# Reshaping an antibody interface with a Pseudonocardia endonuclease domain

The target is an endonuclease domain-containing protein from Pseudonocardia, possibly a single domain of it.

Target sequence: MVSGRVVDALVWADPRAGSPPETRLRLVLVLGGLPRPVPQHPVLDDARRTALWLDLAYPDHRLGIEYDGGGHFATPEAARADAGRHTRLVAAGWRVLRYTALDMHRRPDEIVAEVGQVLDHSRRDAAQRAVEIDSSR

Starting antibody Fv: VH: EVQLVESGGGLVQPGGSLRLSCAASGFTFSNSHWHWVRQAPGKGLEWVAYITGNGKRTDYADSVKGRFTISADTSKNTAYLQMNSLRAEDTAVYYCARLEIIVEEAIYAGLDYWGQGTLVTVSS VL: DIQMTQSPSSLSASVGDRVTITCRASQDIYDDLAWYQQKPGKAPKLLIYSADTLESGVPSRFSGSGSGTDFTLTISSLQPEDFATYYCQQLYWASGTFGQGTKVEIK

Structure prediction before any mutation:
Amino acid sequence: MVSGRVVDALVWADPRAGSPPETRLRLVLVLGGLPRPVPQHPVLDDARRTALWLDLAYPDHRLGIEYDGGGHFATPEAARADAGRHTRLVAAGWRVLRYTALDMHRRPDEIVAEVGQVLDHSRRDAAQRAVEIDSSR
Amino acid sequence: EVQLVESGGGLVQPGGSLRLSCAASGFTFSNSHWHWVRQAPGKGLEWVAYITGNGKRTDYADSVKGRFTISADTSKNTAYLQMNSLRAEDTAVYYCARLEIIVEEAIYAGLDYWGQGTLVTVSS
Amino acid sequence: DIQMTQSPSSLSASVGDRVTITCRASQDIYDDLAWYQQKPGKAPKLLIYSADTLESGVPSRFSGSGSGTDFTLTISSLQPEDFATYYCQQLYWASGTFGQGTKVEIK
Repeated sequence: MVSGRVVDALVWADPRAGSPPETRLRLVLVLGGLPRPVPQHPVLDDARRTALWLDLAYPDHRLGIEYDGGGHFATPEAARADAGRHTRLVAAGWRVLRYTALDMHRRPDEIVAEVGQVLDHSRRDAAQRAVEIDSSR
Repeated sequence: EVQLVESGGGLVQPGGSLRLSCAASGFTFSNSHWHWVRQAPGKGLEWVAYITGNGKRTDYADSVKGRFTISADTSKNTAYLQMNSLRAEDTAVYYCARLEIIVEEAIYAGLDYWGQGTLVTVSS
Repeated sequence: DIQMTQSPSSLSASVGDRVTITCRASQDIYDDLAWYQQKPGKAPKLLIYSADTLESGVPSRFSGSGSGTDFTLTISSLQPEDFATYYCQQLYWASGTFGQGTKVEIK
């Protein structure tokens, strides 16, 4: 079979070169064996009149994963807006992990471990709640 | 030319151990995952475990967690499944398979290459 | 865990028939679904991935459709070599679970 060798050749080139940062981040997670995240996921806010948008999401775990280009540190106003957005996401029950281009380049395995740890912790919490419900009769 | 060859199956008593091997040729697993899938006689397919191509992340079906350990030797292009505390319900043909990742789109395509399987029989 | 339920568990059909097999996921898996064909004594063969994309070398009489939780495999005109067992698999998690299988038998 020749198709496997063609795929291997393409893989030896950096497959993330030239792609948008959020697409590169998605590939880091998938190559690391994590579930495929949902791109461009809305989080409803204020009685469903507006949405906060996440680059990548695991909705069943209420977890967002975002590329951090550093723009939210550019001015005090940008920092305040970012803190407000974060508070609204937390109030909606969400966590957000942010990663820079340098993170993706230098420590992709650590990104996978950090995201995986959050996903694994979320599964344990759901299992513990199921046990507590059962034991309460 | 692309091949996955399982070995190490056989007859074992309950509580015993076996180690399965999956040797790959014609490609490397750098942008794929190793999977073990089993099929009990007359039954359907059951996913057992995976390990990422770089060997750093693993996961297991609940039915085998704590008893089975998947590992890989990337220099030998070979994955292993160490099976301990075997039970009668572990009797199955064990397949090794490759989960292909389409890197351009960051998607799991599917198990596109499979070995021929190795039979594990757990019986007194 | 994501549960995959196939329907029917078996069916009898004649060469030339249109065959439809369904698969339902216990949660939204978007389009992360694969279909496999397995003949007795052989390893499964990938037919379709991403719900509707034909694997290279698979005949065009096979097609997949659906998204979210409900998915369908269709064989537009059944051929003698299509009598086999068919499985769906969710691939939203890399720990992809399979449906129970659908055996397609000659009538």

Numbering is sequential along each chain. Antibody residues are marked VH or VL, and all others belong to the target. Every structure and outcome here is a prediction, and nothing was measured.

The site centers on a helix carrying Arg26, Leu27, Val30 and Leu31, and the following loop with Pro35, Arg36 and Val38. Beside them lie a loop bearing Asp60 and His61 and a helical stretch from Asp109 to Arg123. Each variant is compared with the parent sequence, the best design so far.

## 1. VH Ser30→Pro + VH Ile101→Val

VH Ser30 has no steady contact, while VH Ile101, in CDR-H3, rests on the target's Val30 and Leu31.

The variant performs about as well in silico, and the parent sequence stays. The proline grazes Leu31, and the valine keeps both hydrophobic contacts, suggesting that isoleucine's extra carbon is dispensable.

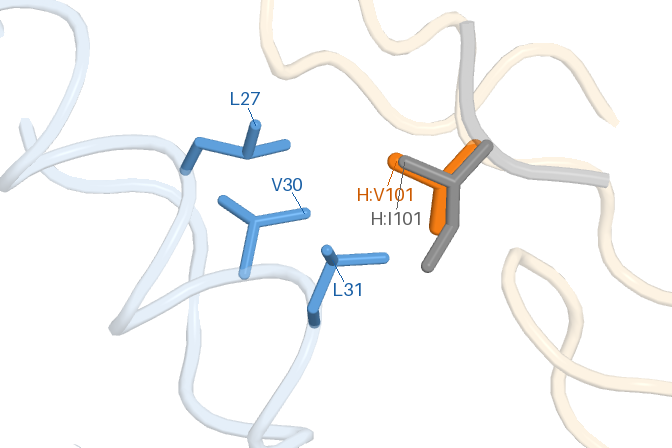
VH Ile101→Val beside Leu27, Val30 and Leu31, with the old side chain gray, the new one orange and target residues blue. Each close-up shows one of several predicted models, with close polar atoms joined by dashes; the text counts only contacts that most of the models share.

## 2. VH Asn31→Thr + VL Tyr92→Gln

VH Asn31 lies against Leu31. VL Tyr92, in CDR-L3, forms a backbone-to-backbone hydrogen bond with Arg36.

Predicted binding is essentially unchanged, so neither substitution is kept. The threonine only brushes Leu31, while the glutamine preserves the backbone bond and adds another to Arg36's backbone. These small changes may cancel.

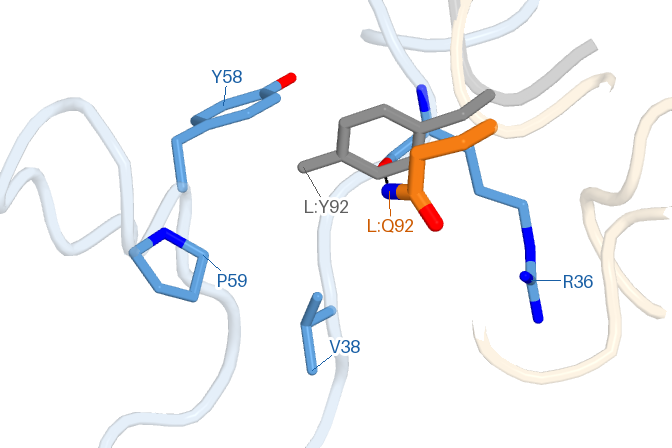
VL Tyr92→Gln with Arg36, Val38, Tyr58 and Pro59.

## 3. VH Lys56→Val + VH Thr58→Lys + VH Ala106→Val

In CDR-H2, VH Lys56 forms a salt bridge with Asp109, and VH Thr58 makes no lasting contact. VH Ala106 sits on Arg26 and Leu27.

The result is a predicted gain, and this becomes the parent sequence. VH Val56 still touches Asp109 without the salt bridge, and VH Lys58 stays off the target. VH Val106 additionally reaches Val30, while VL Tyr92 settles onto Pro35. Fuller coverage of the hydrophobic helix face plausibly helps, though no substitution can be credited alone.

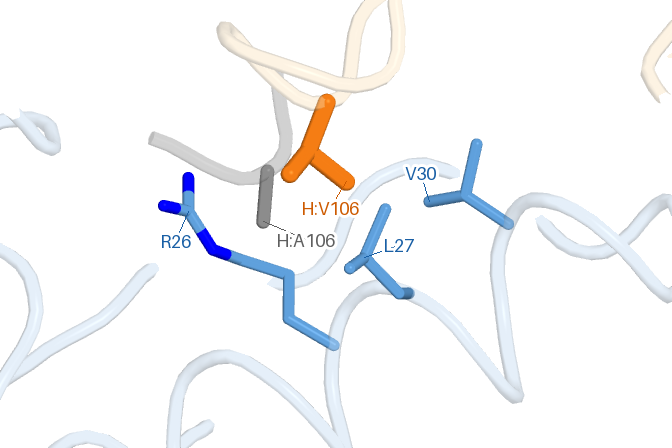
VH Ala106→Val with Arg26, Leu27 and Val30.

## 4. VH Ile107→Val + VL Asp28→Glu

VH Ile107 leans on Arg36, and VL Asp28 skims Asp60.

This pair outperforms the parent sequence in silico and is carried forward. Both new residues touch what their predecessors did, while Arg123 loses its salt bridges to VH Asp59 and VL Asp1. The contacts do not explain the gain.

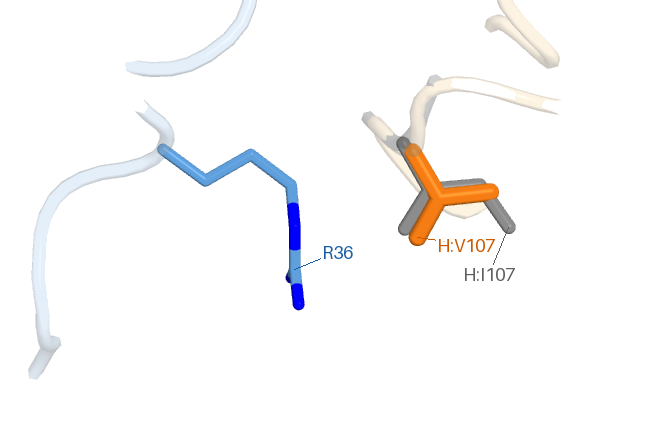
VH Ile107→Val beside Arg36, with the old binder overlaid on the new pose.

## 5. VH Val106→Asn + VL Tyr92→Pro

VH Val106 covers Arg26, Leu27 and Val30, and VL Tyr92 lies on Pro35.

The predicted loss is large, and the variant is dropped. No reliable pose emerges, so new contacts cannot be assigned. A polar amide may suit the hydrophobic patch poorly, and proline could distort CDR-L3.

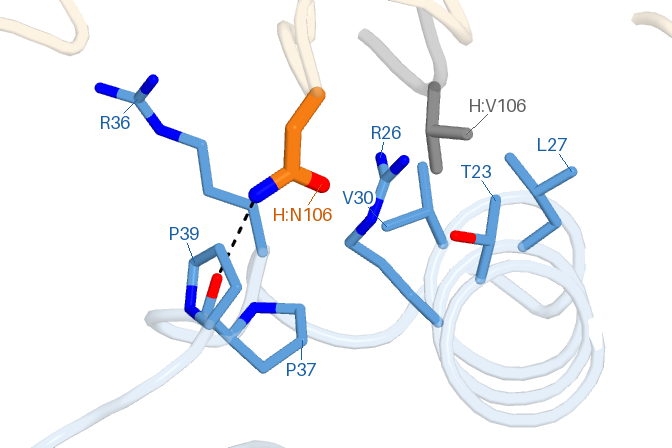
VH Val106→Asn amid Thr23, Arg26, Leu27, Val30 and Arg36.

## 6. VH Arg57→Leu + VH Ile101→Tyr

VH Arg57 contacts Leu34 and pairs with Asp120. VH Ile101 rests on Val30 and Leu31.

Together the substitutions are predicted to destabilize the complex severely, and both are discarded. The pose shifts, with the leucine lying on Gly32 and Val112, unable to form the salt bridge. The tyrosine retains Val30 and Leu31, but VH Val103 leaves Leu27. The lost charge pair, the bulky ring or both could be responsible.

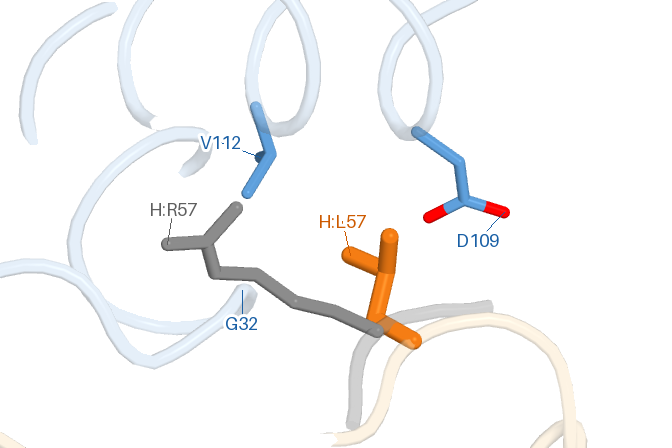
VH Arg57→Leu with Gly32, Asp109 and Val112, the old binder overlaid on the new pose.

## 7. VL Gln27→Asp + VL Tyr92→Val

VL Gln27 is in faint contact with Asp60, and VL Tyr92 rests on Pro35.

The variant underperforms by a wide margin in silico, leaving the parent sequence in place. The aspartate has no steady contact, perhaps repelled by Asp60. The valine merely grazes Pro35 and Arg36, and may be too short to replace the ring.

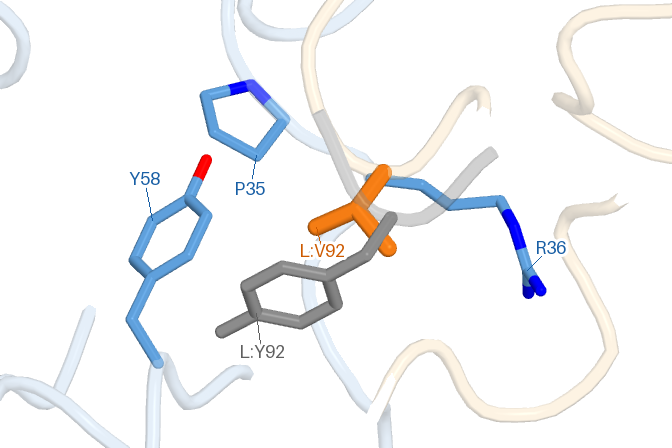
VL Tyr92→Val with Pro35, Arg36 and Tyr58.

## 8. VH His33→Gln + VH Tyr50→His + VL Asp32→Gln

VH His33 hydrogen-bonds to Leu31's backbone, VH Tyr50 brushes Gly33, and VL Asp32 forms a salt bridge with Arg36.

Little changes in predicted binding, and the parent sequence stands. In a shifted pose, VH Gln33 and VL Gln32 only skim Gly33 and Arg36 respectively, and VH His50 has no steady partner. A restored salt bridge between VH Asp59 and Arg123 may offset the lost bonds.

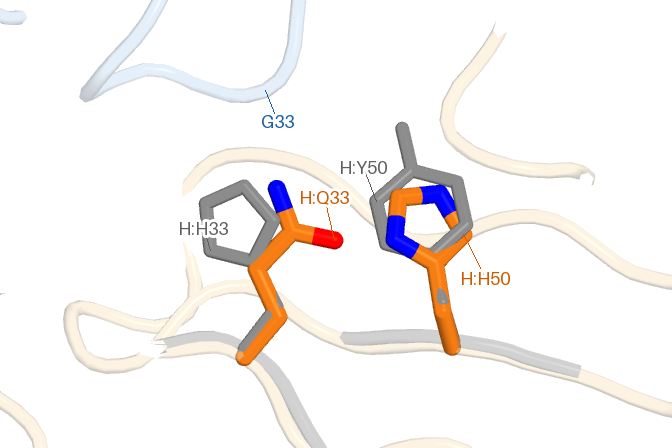
VH His33→Gln + VH Tyr50→His near Gly33, with the old binder overlaid on the new pose.

## 9. VH Tyr108→Met + VL Ser95→Asp

VH Tyr108 touches Val30 and Arg36 and hydrogen-bonds to the backbones of Val30 and Leu34. VL Ser95 has no steady contact.

The pair is predicted to improve binding and joins the parent sequence. The methionine keeps only the Val30 contact, but VH His33 now bonds to Val30's backbone and lies against Leu31. VL Asp95 forms a salt bridge with Arg123. The new charge pair and the rearrangement may both contribute.

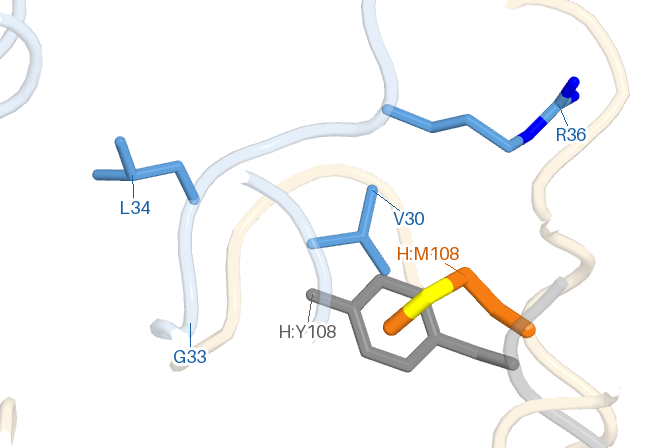
VH Tyr108→Met with Val30, Gly33, Leu34 and Arg36.

## 10. VH Asn54→Gln + VH Val106→Trp + VL Tyr92→Phe

VH Asn54 lightly touches Leu31 and Asp109. VH Val106 spans Arg26, Leu27 and Val30, and VL Tyr92 meets Pro35.

A large predicted loss rules this variant out. The glutamine still grazes Asp109, and the phenylalanine keeps Pro35. The tryptophan trades Val30 for Thr23, while VH Ile101 and VH His33 also lose Val30. The large ring may pry the antibody off this patch, though the other substitutions could share the blame.

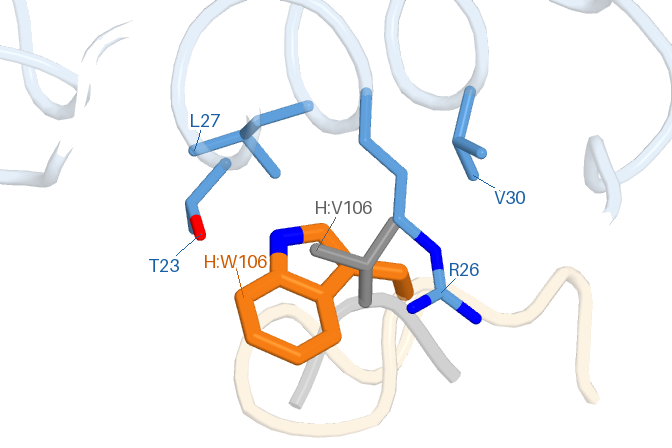
VH Val106→Trp with Thr23, Arg26, Leu27 and Val30.

## 11. VL Tyr30→Val + VL Trp93→Tyr

VL Tyr30 lies on Val38, and VL Trp93 nestles among Pro35, His61 and Arg123.

These substitutions are predicted to impair binding sharply and are set aside. The valine loses Val38 and only brushes Arg36. VL Tyr93 retains Pro35 and Arg123 and hydrogen-bonds to His61, but VH Met108 leaves Val30. Smaller side chains probably cover the target's loops less well.

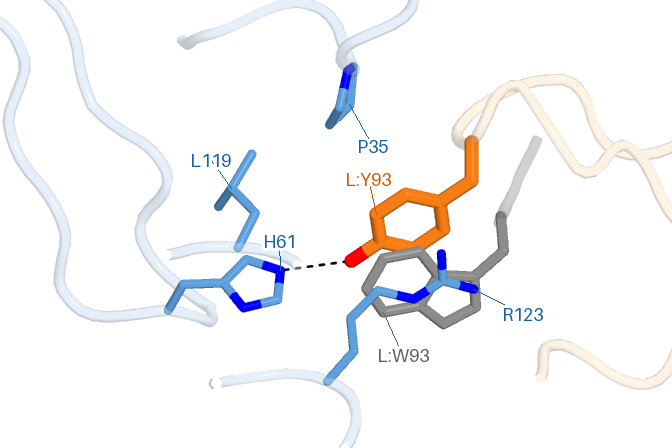
VL Trp93→Tyr with Pro35, His61, Leu119 and Arg123.

## 12. VH Val56→Pro + VL Tyr92→Pro

VH Val56 now touches Asp109 and Val112, while VL Tyr92 remains on Pro35.

In silico, the variant falls far below the parent sequence and is not kept. VH Pro56 retains Asp109, but both it and VH Arg57 lose Val112. VL Pro92 makes only glancing contact with Leu34, Pro35 and Arg36. Proline restricts the backbone and lacks an amide hydrogen, so either loop may be strained.

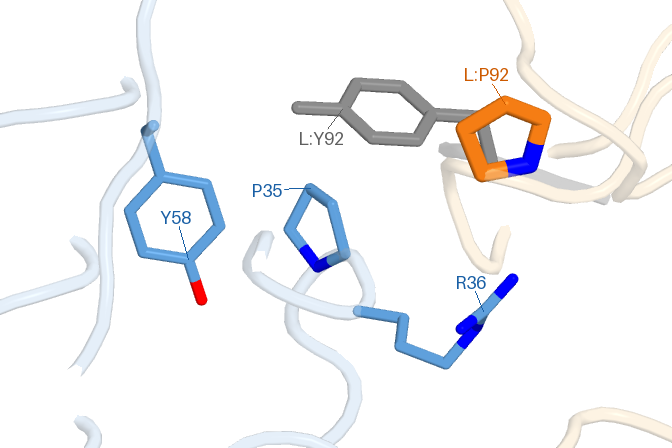
VL Tyr92→Pro with Pro35, Arg36 and Tyr58.

## 13. VH Val103→Phe + VL Asp32→His + VL Asp95→Ser

VH Val103 sits on Leu27. VL Asp32 and VL Asp95 form salt bridges with Arg36 and Arg123, respectively.

The outcome is a predicted loss, so the parent sequence is retained. The phenylalanine extends to Pro15 and Leu31, the histidine touches Arg36 without a salt bridge, and the serine has no steady contact. The added hydrophobic contact apparently fails to make up for the missing charge pairs.

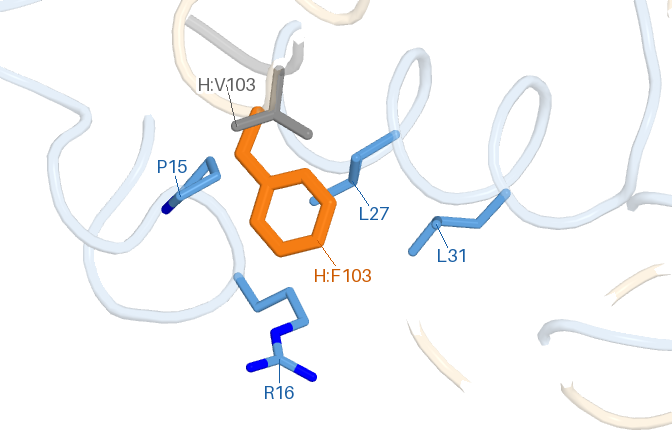
VH Val103→Phe with Pro15, Arg16, Leu27 and Leu31.

## 14. VH Val106→Ala + VL Asp95→Ser

VH Val106 covers Arg26, Leu27 and Val30, and VL Asp95 pairs with Arg123. Both return to their starting identities.

Reverting them is predicted to destabilize the complex, and the parent sequence stays. The alanine no longer reaches Val30, and the serine leaves Arg123. This suggests that at least one contributed to the earlier gains, without showing which.

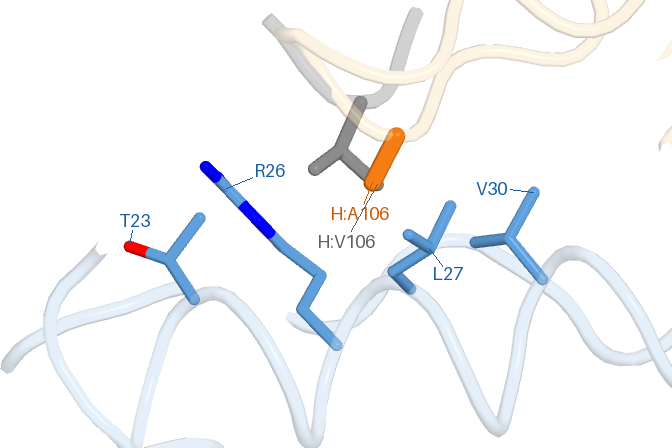
VH Val106→Ala with Thr23, Arg26, Leu27 and Val30.

## The final design

Variant 9 is the best overall, far outperforming the start in silico, with a confidently predicted interface. It carries VH Lys56→Val + VH Thr58→Lys + VH Ala106→Val + VH Ile107→Val + VH Tyr108→Met + VL Asp28→Glu + VL Ser95→Asp.

Final sequence: VH: EVQLVESGGGLVQPGGSLRLSCAASGFTFSNSHWHWVRQAPGKGLEWVAYITGNGVRKDYADSVKGRFTISADTSKNTAYLQMNSLRAEDTAVYYCARLEIIVEEVVMAGLDYWGQGTLVTVSS VL: DIQMTQSPSSLSASVGDRVTITCRASQEIYDDLAWYQQKPGKAPKLLIYSADTLESGVPSRFSGSGSGTDFTLTISSLQPEDFATYYCQQLYWADGTFGQGTKVEIK

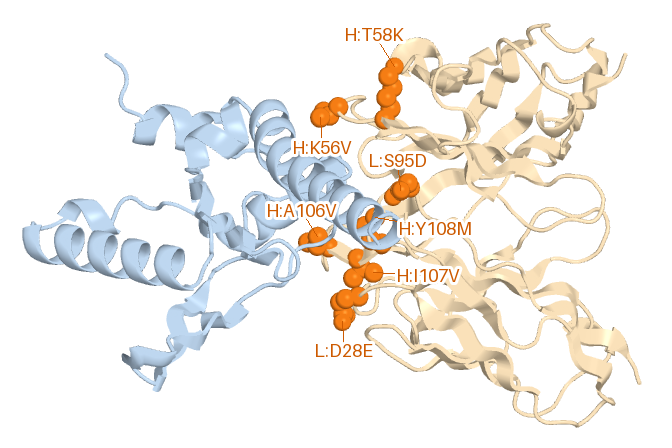
The final complex, with the target pale blue, the antibody pale orange and side chains that differ from the start as orange spheres.

## What this target wants

Substitutions were always made in groups, so preferences at single positions are inferences.

Over Leu27, Val30 and Leu31, the predictions favor medium-sized hydrophobic side chains: isoleucine or valine at VH 101, valine at VH 103 and 106, and methionine at VH 108. On the other helix, they favor VH Val56 against Val112 and VH Arg57 paired with Asp120.

On the light chain, they favor aromatic rings, with VL Tyr30 on Val38 and VL Tyr92 and VL Trp93 on Pro35, although glutamine at VL 92 was tolerated early on. Aspartates at VL 31 and 32 complement Arg36, and VL Asp95 complements Arg123, though one variant lost VL Asp32 without a net cost.

The predictions argue against bulky rings at VH 101, 103 and 106, asparagine or alanine at VH 106, proline at VH 56 or VL 92, shrinking the light-chain aromatics to valine, and removing the charge at VH 57 or VL 95.